The target is an acyltransferase from an unclassified gammaproteobacterium, and the sequence used here may be just one domain of it. The site is a patch of helices and adjoining loops, where leucines and aromatic rings lie among long, positively charged side chains.

Target sequence: MHLFDDYKLAKTSTLIRVETREDNHLAAVRLAQQCMRNLEIISRDLDPSIYDTPDFVDAVKQLALKSRFAKIRILVFEPETIAHHGHRLIDLARHLSSYIELRKASNENKDYNEALLIADETGFLHRDSTERYEGKLNFNDKRQSKYLLHQFEAMWETGTPDPNLRGLTI

Starting binder, a helical miniprotein of 84 residues: DEEEKKFRENFAYLTKKAEKYVEEQGSSLSVEDIMFDAMLKAIDKGKLEELNEAMAKGLSEEIIKEYMDIFKEVFKEKKKKEKQ

This is the structural model for those sequences.
Amino acid sequence: MHLFDDYKLAKTSTLIRVETREDNHLAAVRLAQQCMRNLEIISRDLDPSIYDTPDFVDAVKQLALKSRFAKIRILVFEPETIAHHGHRLIDLARHLSSYIELRKASNENKDYNEALLIADETGFLHRDSTERYEGKLNFNDKRQSKYLLHQFEAMWETGTPDPNLRGLTI
Amino acid sequence: DEEEKKFRENFAYLTKKAEKYVEEQGSSLSVEDIMFDAMLKAIDKGKLEELNEAMAKGLSEEIIKEYMDIFKEVFKEKKKKEKQ
Repeated sequence: MHLFDDYKLAKTSTLIRVETREDNHLAAVRLAQQCMRNLEIISRDLDPSIYDTPDFVDAVKQLALKSRFAKIRILVFEPETIAHHGHRLIDLARHLSSYIELRKASNENKDYNEALLIADETGFLHRDSTERYEGKLNFNDKRQSKYLLHQFEAMWETGTPDPNLRGLTI
Repeated sequence: DEEEKKFRENFAYLTKKAEKYVEEQGSSLSVEDIMFDAMLKAIDKGKLEELNEAMAKGLSEEIIKEYMDIFKEVFKEKKKKEKQ
């Protein structure tokens, strides 16, 4: 559980394999807690067990508080499902529109089935399939993080706003 | 960069003032929660960019007072709800 406490964003260069939901959640929290500016997320339904959690939402709040130019970008594929279920991170984003932007991925990317979080172009959490929790984590691999960021940017560029992500308090 | 470093230093300074205030009030309310709600209130008042600019470039006595006034307002609102 505390395996990641000694890992520092931009300092500790170790590829870590994660295999459980709980380890993915902890990894996402530790990356977000140490993030100082840029956070990118790709998640089809914004995985509630990882991102709809008090500690992850608190990490995002603190990033916005401590960083004037924080830029948090979230690309999702199933905005209707997210809105129907409700999600604390969506609720937070409505209050922090200058820091957090959500987009729905375009139809041309509909078959993309991976999950990704990138912190400060430097650390990442990456799963090859959203249906499994096997993934790779590194708090300091700028080359791989920039490669993953390039893929994020390509899909982000064609992403669009979606009413289910913006504004109806239900 | 120099503005980001100054911002973090000034944010830490305001955080310490906020902590001292809550401690002096004998309250166990979360300073972090109050600071976040103060940020939201600053957004509603159209003052967040002014406060952030001041933290990045130089925190005047006037701006410190303005921030603490917002912080105290949020503190009182949370304290009132806690008793209800």

All structures and outcomes described here, including every effect on binding, are computed rather than measured.

At the start, the binder's first helix lays Phe7, Arg8 and Phe11 across target Met36, Leu65, Lys66 and Arg68, while its Glu4 pairs with target Arg37. The second helix sets Phe36, Met39 and Leu40 against a largely hydrophobic surface that includes target Leu65, Leu92, His95, Leu96 and Tyr99. The third brings Leu48, Asn52 and Glu53 to the area around target Tyr99 and Arg68. Each step alters the running best and is compared with it, and substitutions always refer to the binder.

Changing arginine 8 to glutamine, in the first helix, is predicted to improve binding. The arginine rested against target Met36, whereas the glutamine donates a hydrogen bond to the backbone of target Lys66. A neutral amide may suit this positively charged neighborhood better. Elsewhere, binder Glu3 gains a salt bridge to target Arg68, though binder Phe7, Phe36 and Leu40 each lose some contact. Gln8 is carried forward.

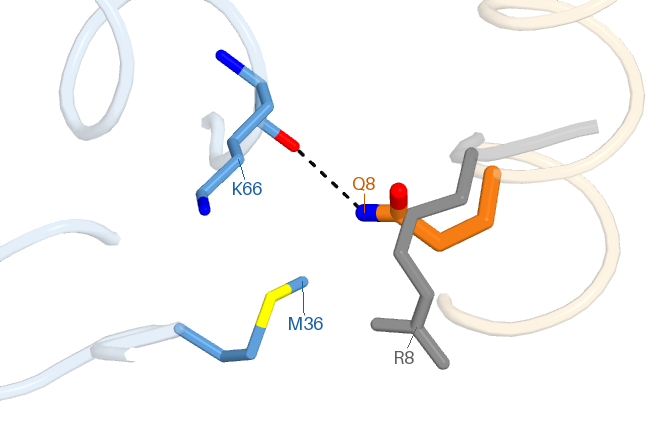
Arginine 8 to glutamine beside target Met36 and Lys66, with the old side chain in gray, the new one in orange and target residues in blue. In every panel, a dashed line is a polar contact in that particular model; a bond that most other predictions lack is treated as absent in the text.

The next step combines phenylalanine 7 to tyrosine with glutamate 32 to aspartate, and the calculation disfavors it. Either ring lies against target Arg68, and either acid, on the second helix, meets target Gln62. The contacts do not explain the loss or show which substitution causes it. Neither is kept.

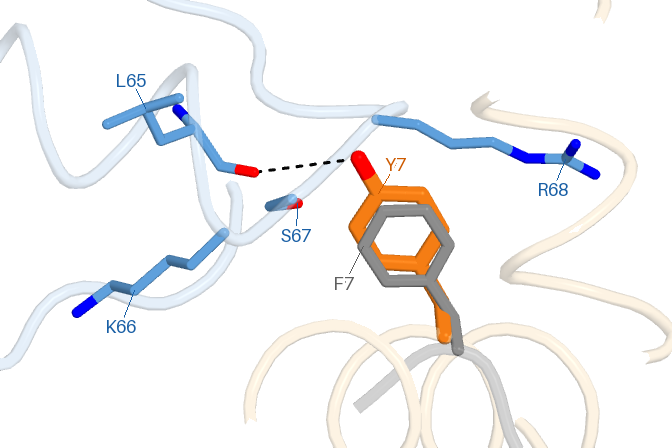
Phenylalanine 7 to tyrosine, with target Leu65, Lys66, Ser67 and Arg68.

Glutamate 53 to lysine, in the third helix, is predicted to impair binding. Both side chains only graze target Arg68. Charge acts at a distance, however, so replacing an acid with a base near that arginine plausibly turns attraction into repulsion. Glu53 stays.

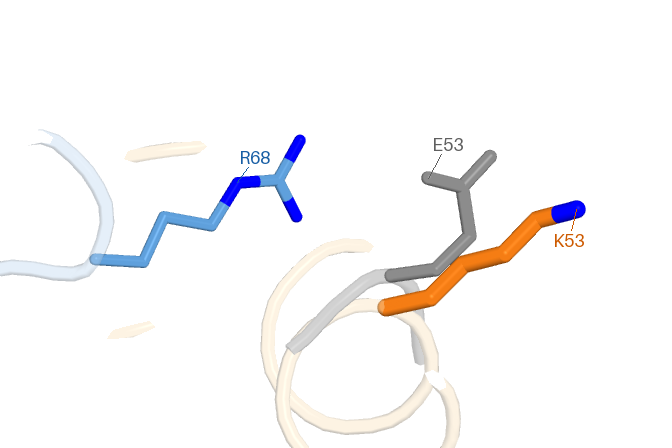
Glutamate 53 to lysine, near target Arg68.

The calculation disfavors phenylalanine 11 to asparagine. The ring covered target Leu65 and Lys66, which the smaller, polar side chain hardly reaches, and binder Gln8 also loses its backbone hydrogen bond. In this setting, nothing appears to make up for the lost contact, and the running best is unchanged.

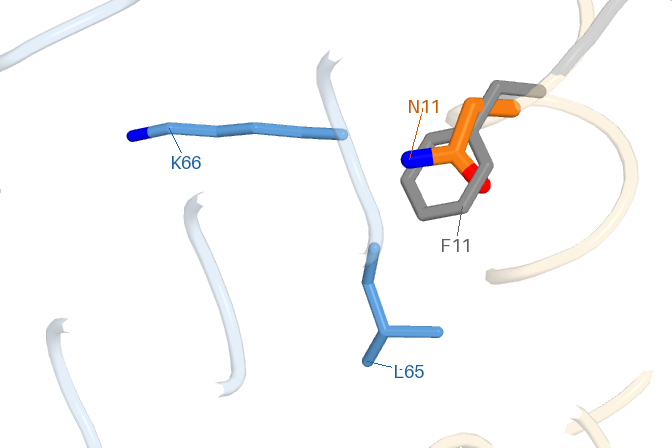
Phenylalanine 11 to asparagine, with target Leu65 and Lys66.

Glutamine 8 to asparagine, together with lysine 45 to aspartate, is predicted to weaken binding. Asparagine has the same amide on a chain one carbon shorter, and it makes no lasting contact where glutamine reached the backbone of target Lys66. The salt bridge from binder Glu3 to target Arg68 also disappears. Position 45 stays clear of the target either way, so lost reach is the likelier cause, though it is not isolated. Both substitutions are dropped.

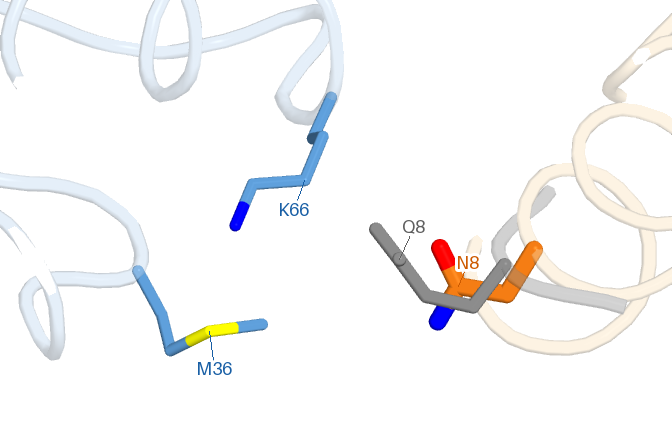
Glutamine 8 to asparagine, with target Met36 and Lys66.

Asparagine 52 to glutamine, paired with phenylalanine 75 to valine, is favored by the calculation. In the running best, Asn52 touches target Arg68 but lacks the hydrogen bond to target Tyr99 that it made at the start. The longer glutamine makes both interactions. Position 75, in the fourth helix, is off the interface before and after. The hydrogen bond is an appealing explanation, but the effects cannot be separated, and both substitutions join the running best.

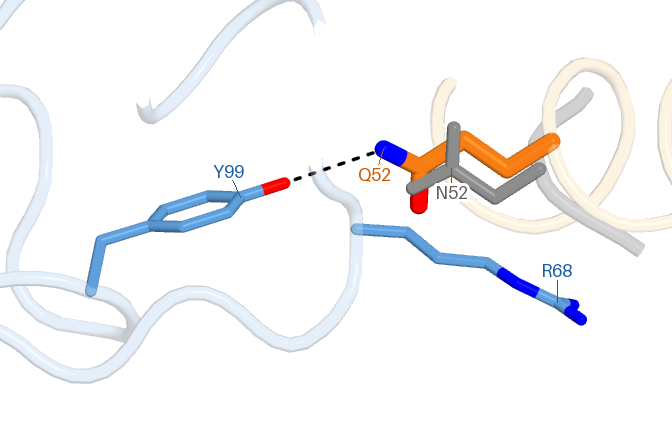
Asparagine 52 to glutamine, with target Arg68 and Tyr99.

Glutamine 8 to asparagine returns alongside leucine 14 to phenylalanine, and predicted binding declines. Asn8 merely brushes target Lys66, without the backbone hydrogen bond, while neither residue at position 14 engages the target. This again suggests that asparagine is too short, although it again has a companion. The pair is discarded.

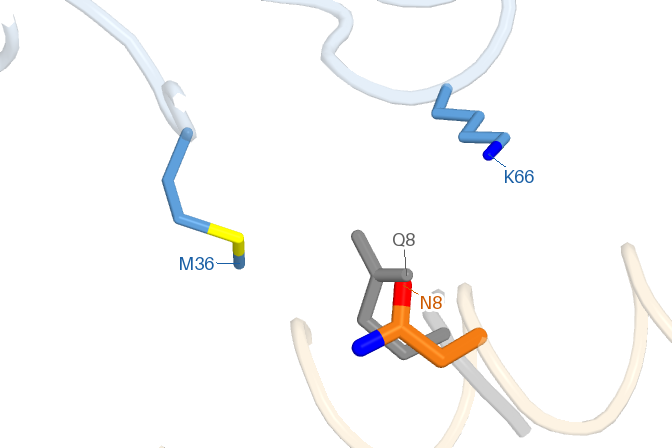
Glutamine 8 to asparagine, shown against target Met36 and Lys66.

A step joining phenylalanine 11 to asparagine, valine 22 to leucine and glutamate 32 to valine is predicted to improve binding. Asn11 keeps contact with target Lys66 but gives up Leu65. Val32 meets target Gln62 as the glutamate did, and position 22 remains away from the target. Around them, binder Phe7 regains target Lys66, binder Asp33 forms a salt bridge with target Lys61, and binder Gln8 trades its hydrogen bond for contact with target Met36.

Asn11 was disfavored on its own in an earlier background, so either its effect depends on context or its companions outweigh it. Removing an acid near target Asp58 could help, but no single substitution can take the credit. All three are carried forward.

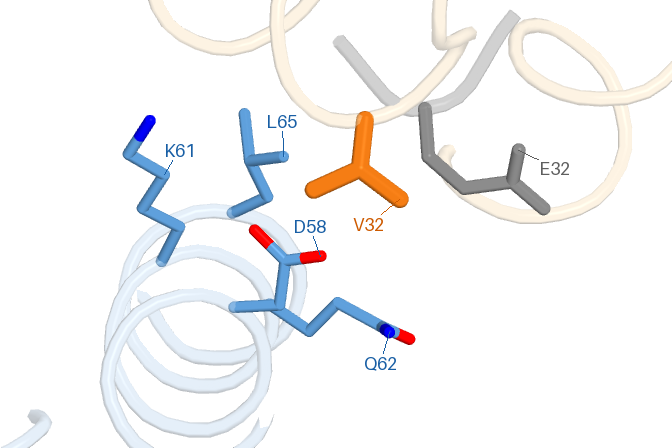
Glutamate 32 to valine, with target Asp58, Lys61, Gln62 and Leu65.

The calculation goes against the combination of glutamine 8 to arginine, aspartate 33 to serine and glutamate 53 to aspartate. Position 8 still leans on target Met36, and position 53 still only skims target Arg68. Ser33 loses the salt bridge to target Lys61, though it also escapes the like charge of target Asp58. The lost pairing and the restored positive charge at position 8 may both contribute. None of these is retained.

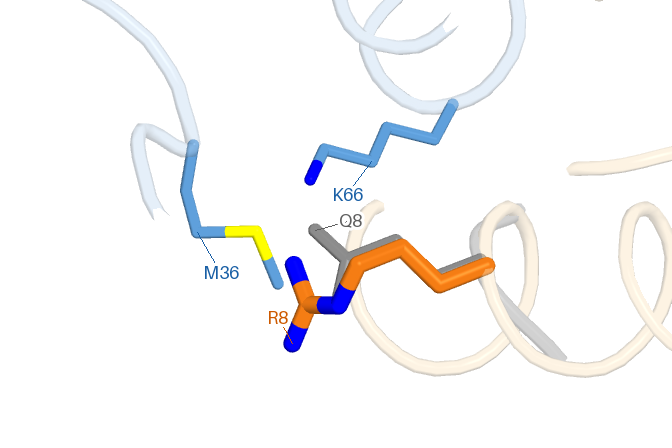
Glutamine 8 to arginine, with target Met36 and Lys66.

Glutamate 4 to proline with phenylalanine 7 to alanine is predicted to impair binding severely. Glu4 lay against target Arg68 and Phe69 and formed a salt bridge with the arginine, while Phe7 spread over target Lys66, Ser67 and Arg68. The binder now adopts a different pose, with Pro4 off the target and Ala7 just grazing target Gln62. Together the substitutions seem to remove the first helix's anchor, and proline may also distort that helix. The running best stands.

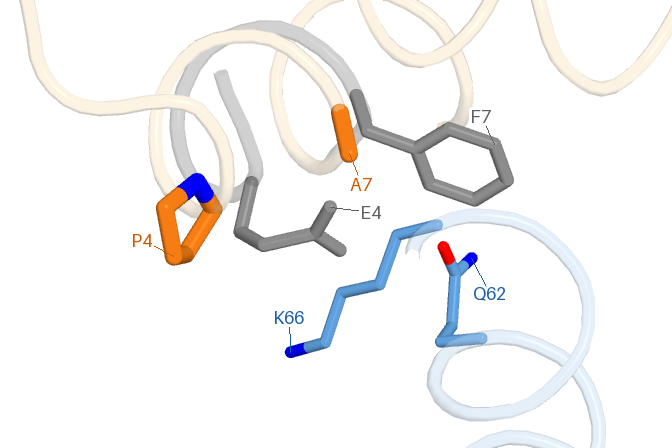
Phenylalanine 7 to alanine and glutamate 4 to proline, with target Gln62 and Lys66 and the old binder superimposed on the new pose.

Phenylalanine 7 to leucine plus leucine 40 to glutamine is strongly disfavored. The calculation cannot place this variant reliably, so its contacts are unknown. It gives up both the flat ring on the target's Lys66 to Arg68 loop and the hydrophobic side chain against target His95. Either loss could matter, and both substitutions are set aside.

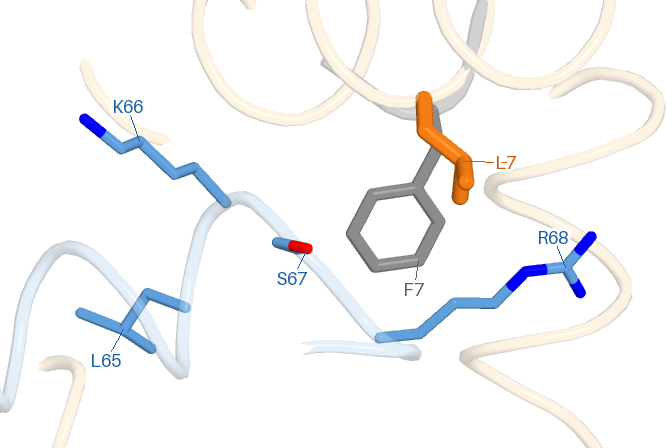
Phenylalanine 7 to leucine, with target Leu65, Lys66, Ser67 and Arg68 and the variant superimposed on the earlier design's pose.

Glutamine 52 to leucine brings a large drop in predicted binding. Leucine still contacts target Arg68 but cannot hydrogen-bond to target Tyr99. The first helix also rearranges its contacts: binder Gln8 and Asn11 gain hydrogen bonds to the target backbone, while binder Glu4, Phe7 and Gln8 lose contact with target Phe69, Lys66 and Met36, respectively. Because this substitution comes alone, it is good evidence that position 52 needs its polar tip as well as its length. Gln52 remains.

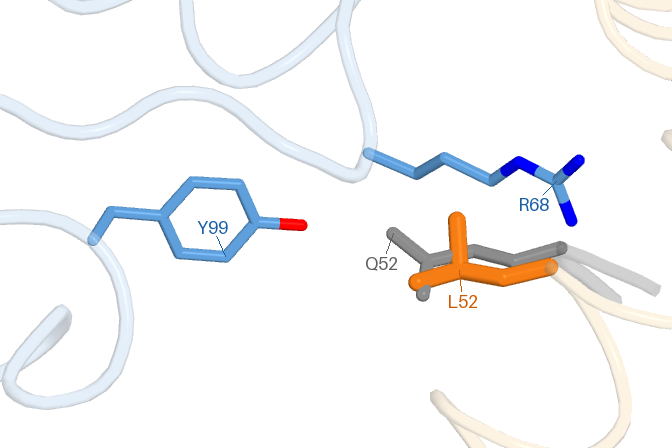
Glutamine 52 to leucine, with target Arg68 and Tyr99.

Making phenylalanine 7 to glutamate and asparagine 11 to methionine together is predicted to impair binding greatly. Glu7 forms a salt bridge with target Arg68 but leaves target Lys66 and Ser67, and binder Glu4 switches its pairing from target Arg68 to Arg37. Met11 touches target Leu65 in place of Lys66. The new charge pair seems only to displace an existing one while the loop loses its cover. Neither substitution is adopted.

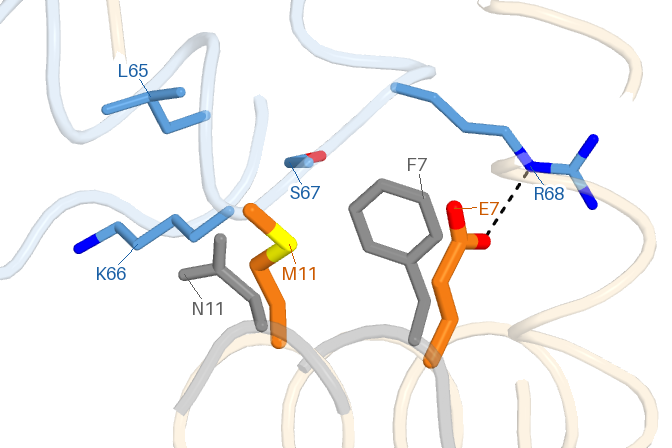
Phenylalanine 7 to glutamate and asparagine 11 to methionine, with target Leu65, Lys66, Ser67 and Arg68.

Glutamine 8 to aspartate is disfavored by the calculation. The short acid leaves target Met36 and makes only glancing contact with target Lys66. Binder Phe7 and Asn11 also lose their hold on that lysine, although Asn11 gains a hydrogen bond to the backbone of target Leu65. As with asparagine, reach seems to be lacking, and a complementary charge does not compensate. Gln8 is retained.

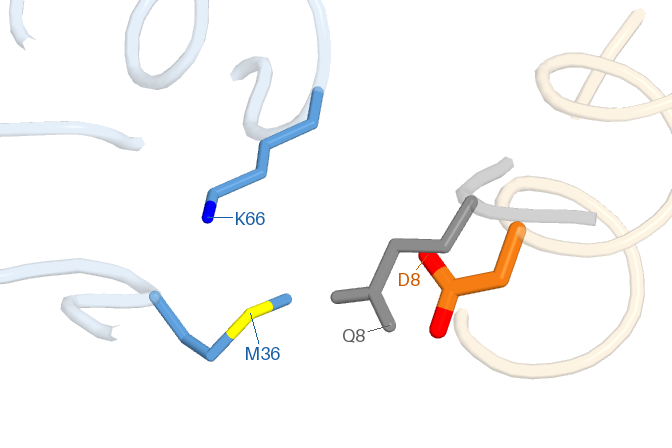
Glutamine 8 to aspartate, with target Met36 and Lys66.

With aspartate 33 to leucine and phenylalanine 36 to isoleucine, predicted binding falls sharply. No reliable placement emerges for the variant. Previously, Asp33 paired with target Lys61, and Phe36 lay against target Lys61, Leu92 and Leu96. Losing the charge pair and shrinking the ring to a branched side chain probably loosens the second helix's grip, though their shares are unknown. Both substitutions are rejected.

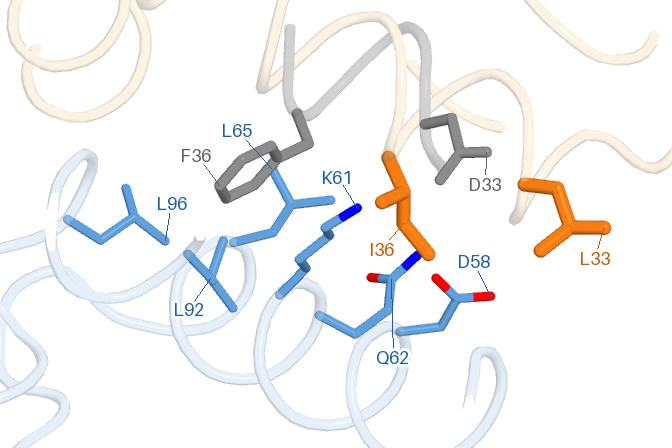
Phenylalanine 36 to isoleucine and aspartate 33 to leucine, with target Asp58, Lys61, Gln62, Leu65, Leu92 and Leu96.

The best design overall carries Gln8, Asn11, Leu22, Val32, Gln52 and Val75. The calculation favors it over the start by a wide margin and models its interface with confidence.

Its sequence is: DEEEKKFQENNAYLTKKAEKYLEEQGSSLSVVDIMFDAMLKAIDKGKLEELQEAMAKGLSEEIIKEYMDIFKEVVKEKKKKEKQ

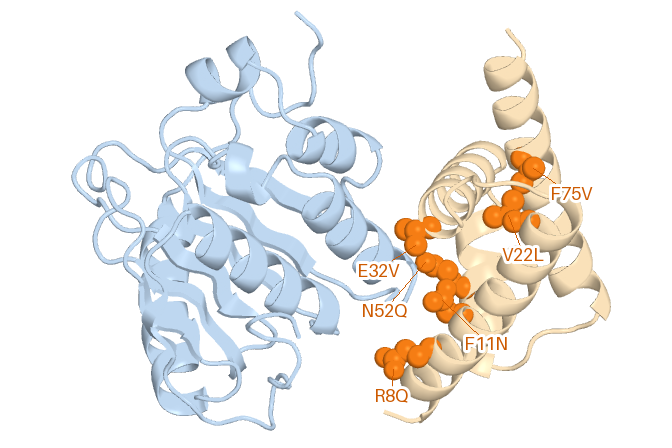
The whole final complex, with the target in pale blue, the binder in pale orange and side chains that differ from the start as orange spheres.

For the target's Lys66 to Phe69 loop, the predictions favor a binder with phenylalanine at position 7 and acids at positions 3 and 4 to meet target Arg68. Every replacement of Phe7 fared worse, though each came with another substitution. The best-supported preferences are glutamine at position 8, long and neutral beside target Met36 and Lys66, and glutamine at position 52, hydrogen-bonding to target Tyr99.

On the target's helical surface, the favored design keeps aromatic Phe36 and hydrophobic Met35, Met39 and Leu40, with Asp33 pairing with target Lys61. The two methionines were never varied, and Asn11, Leu22, Val32 and Val75 were favored only in combinations. The predictions argue against short side chains or arginine at position 8, leucine at 52, a positive charge at 53, and combinations that give up the ring at 7 or 36.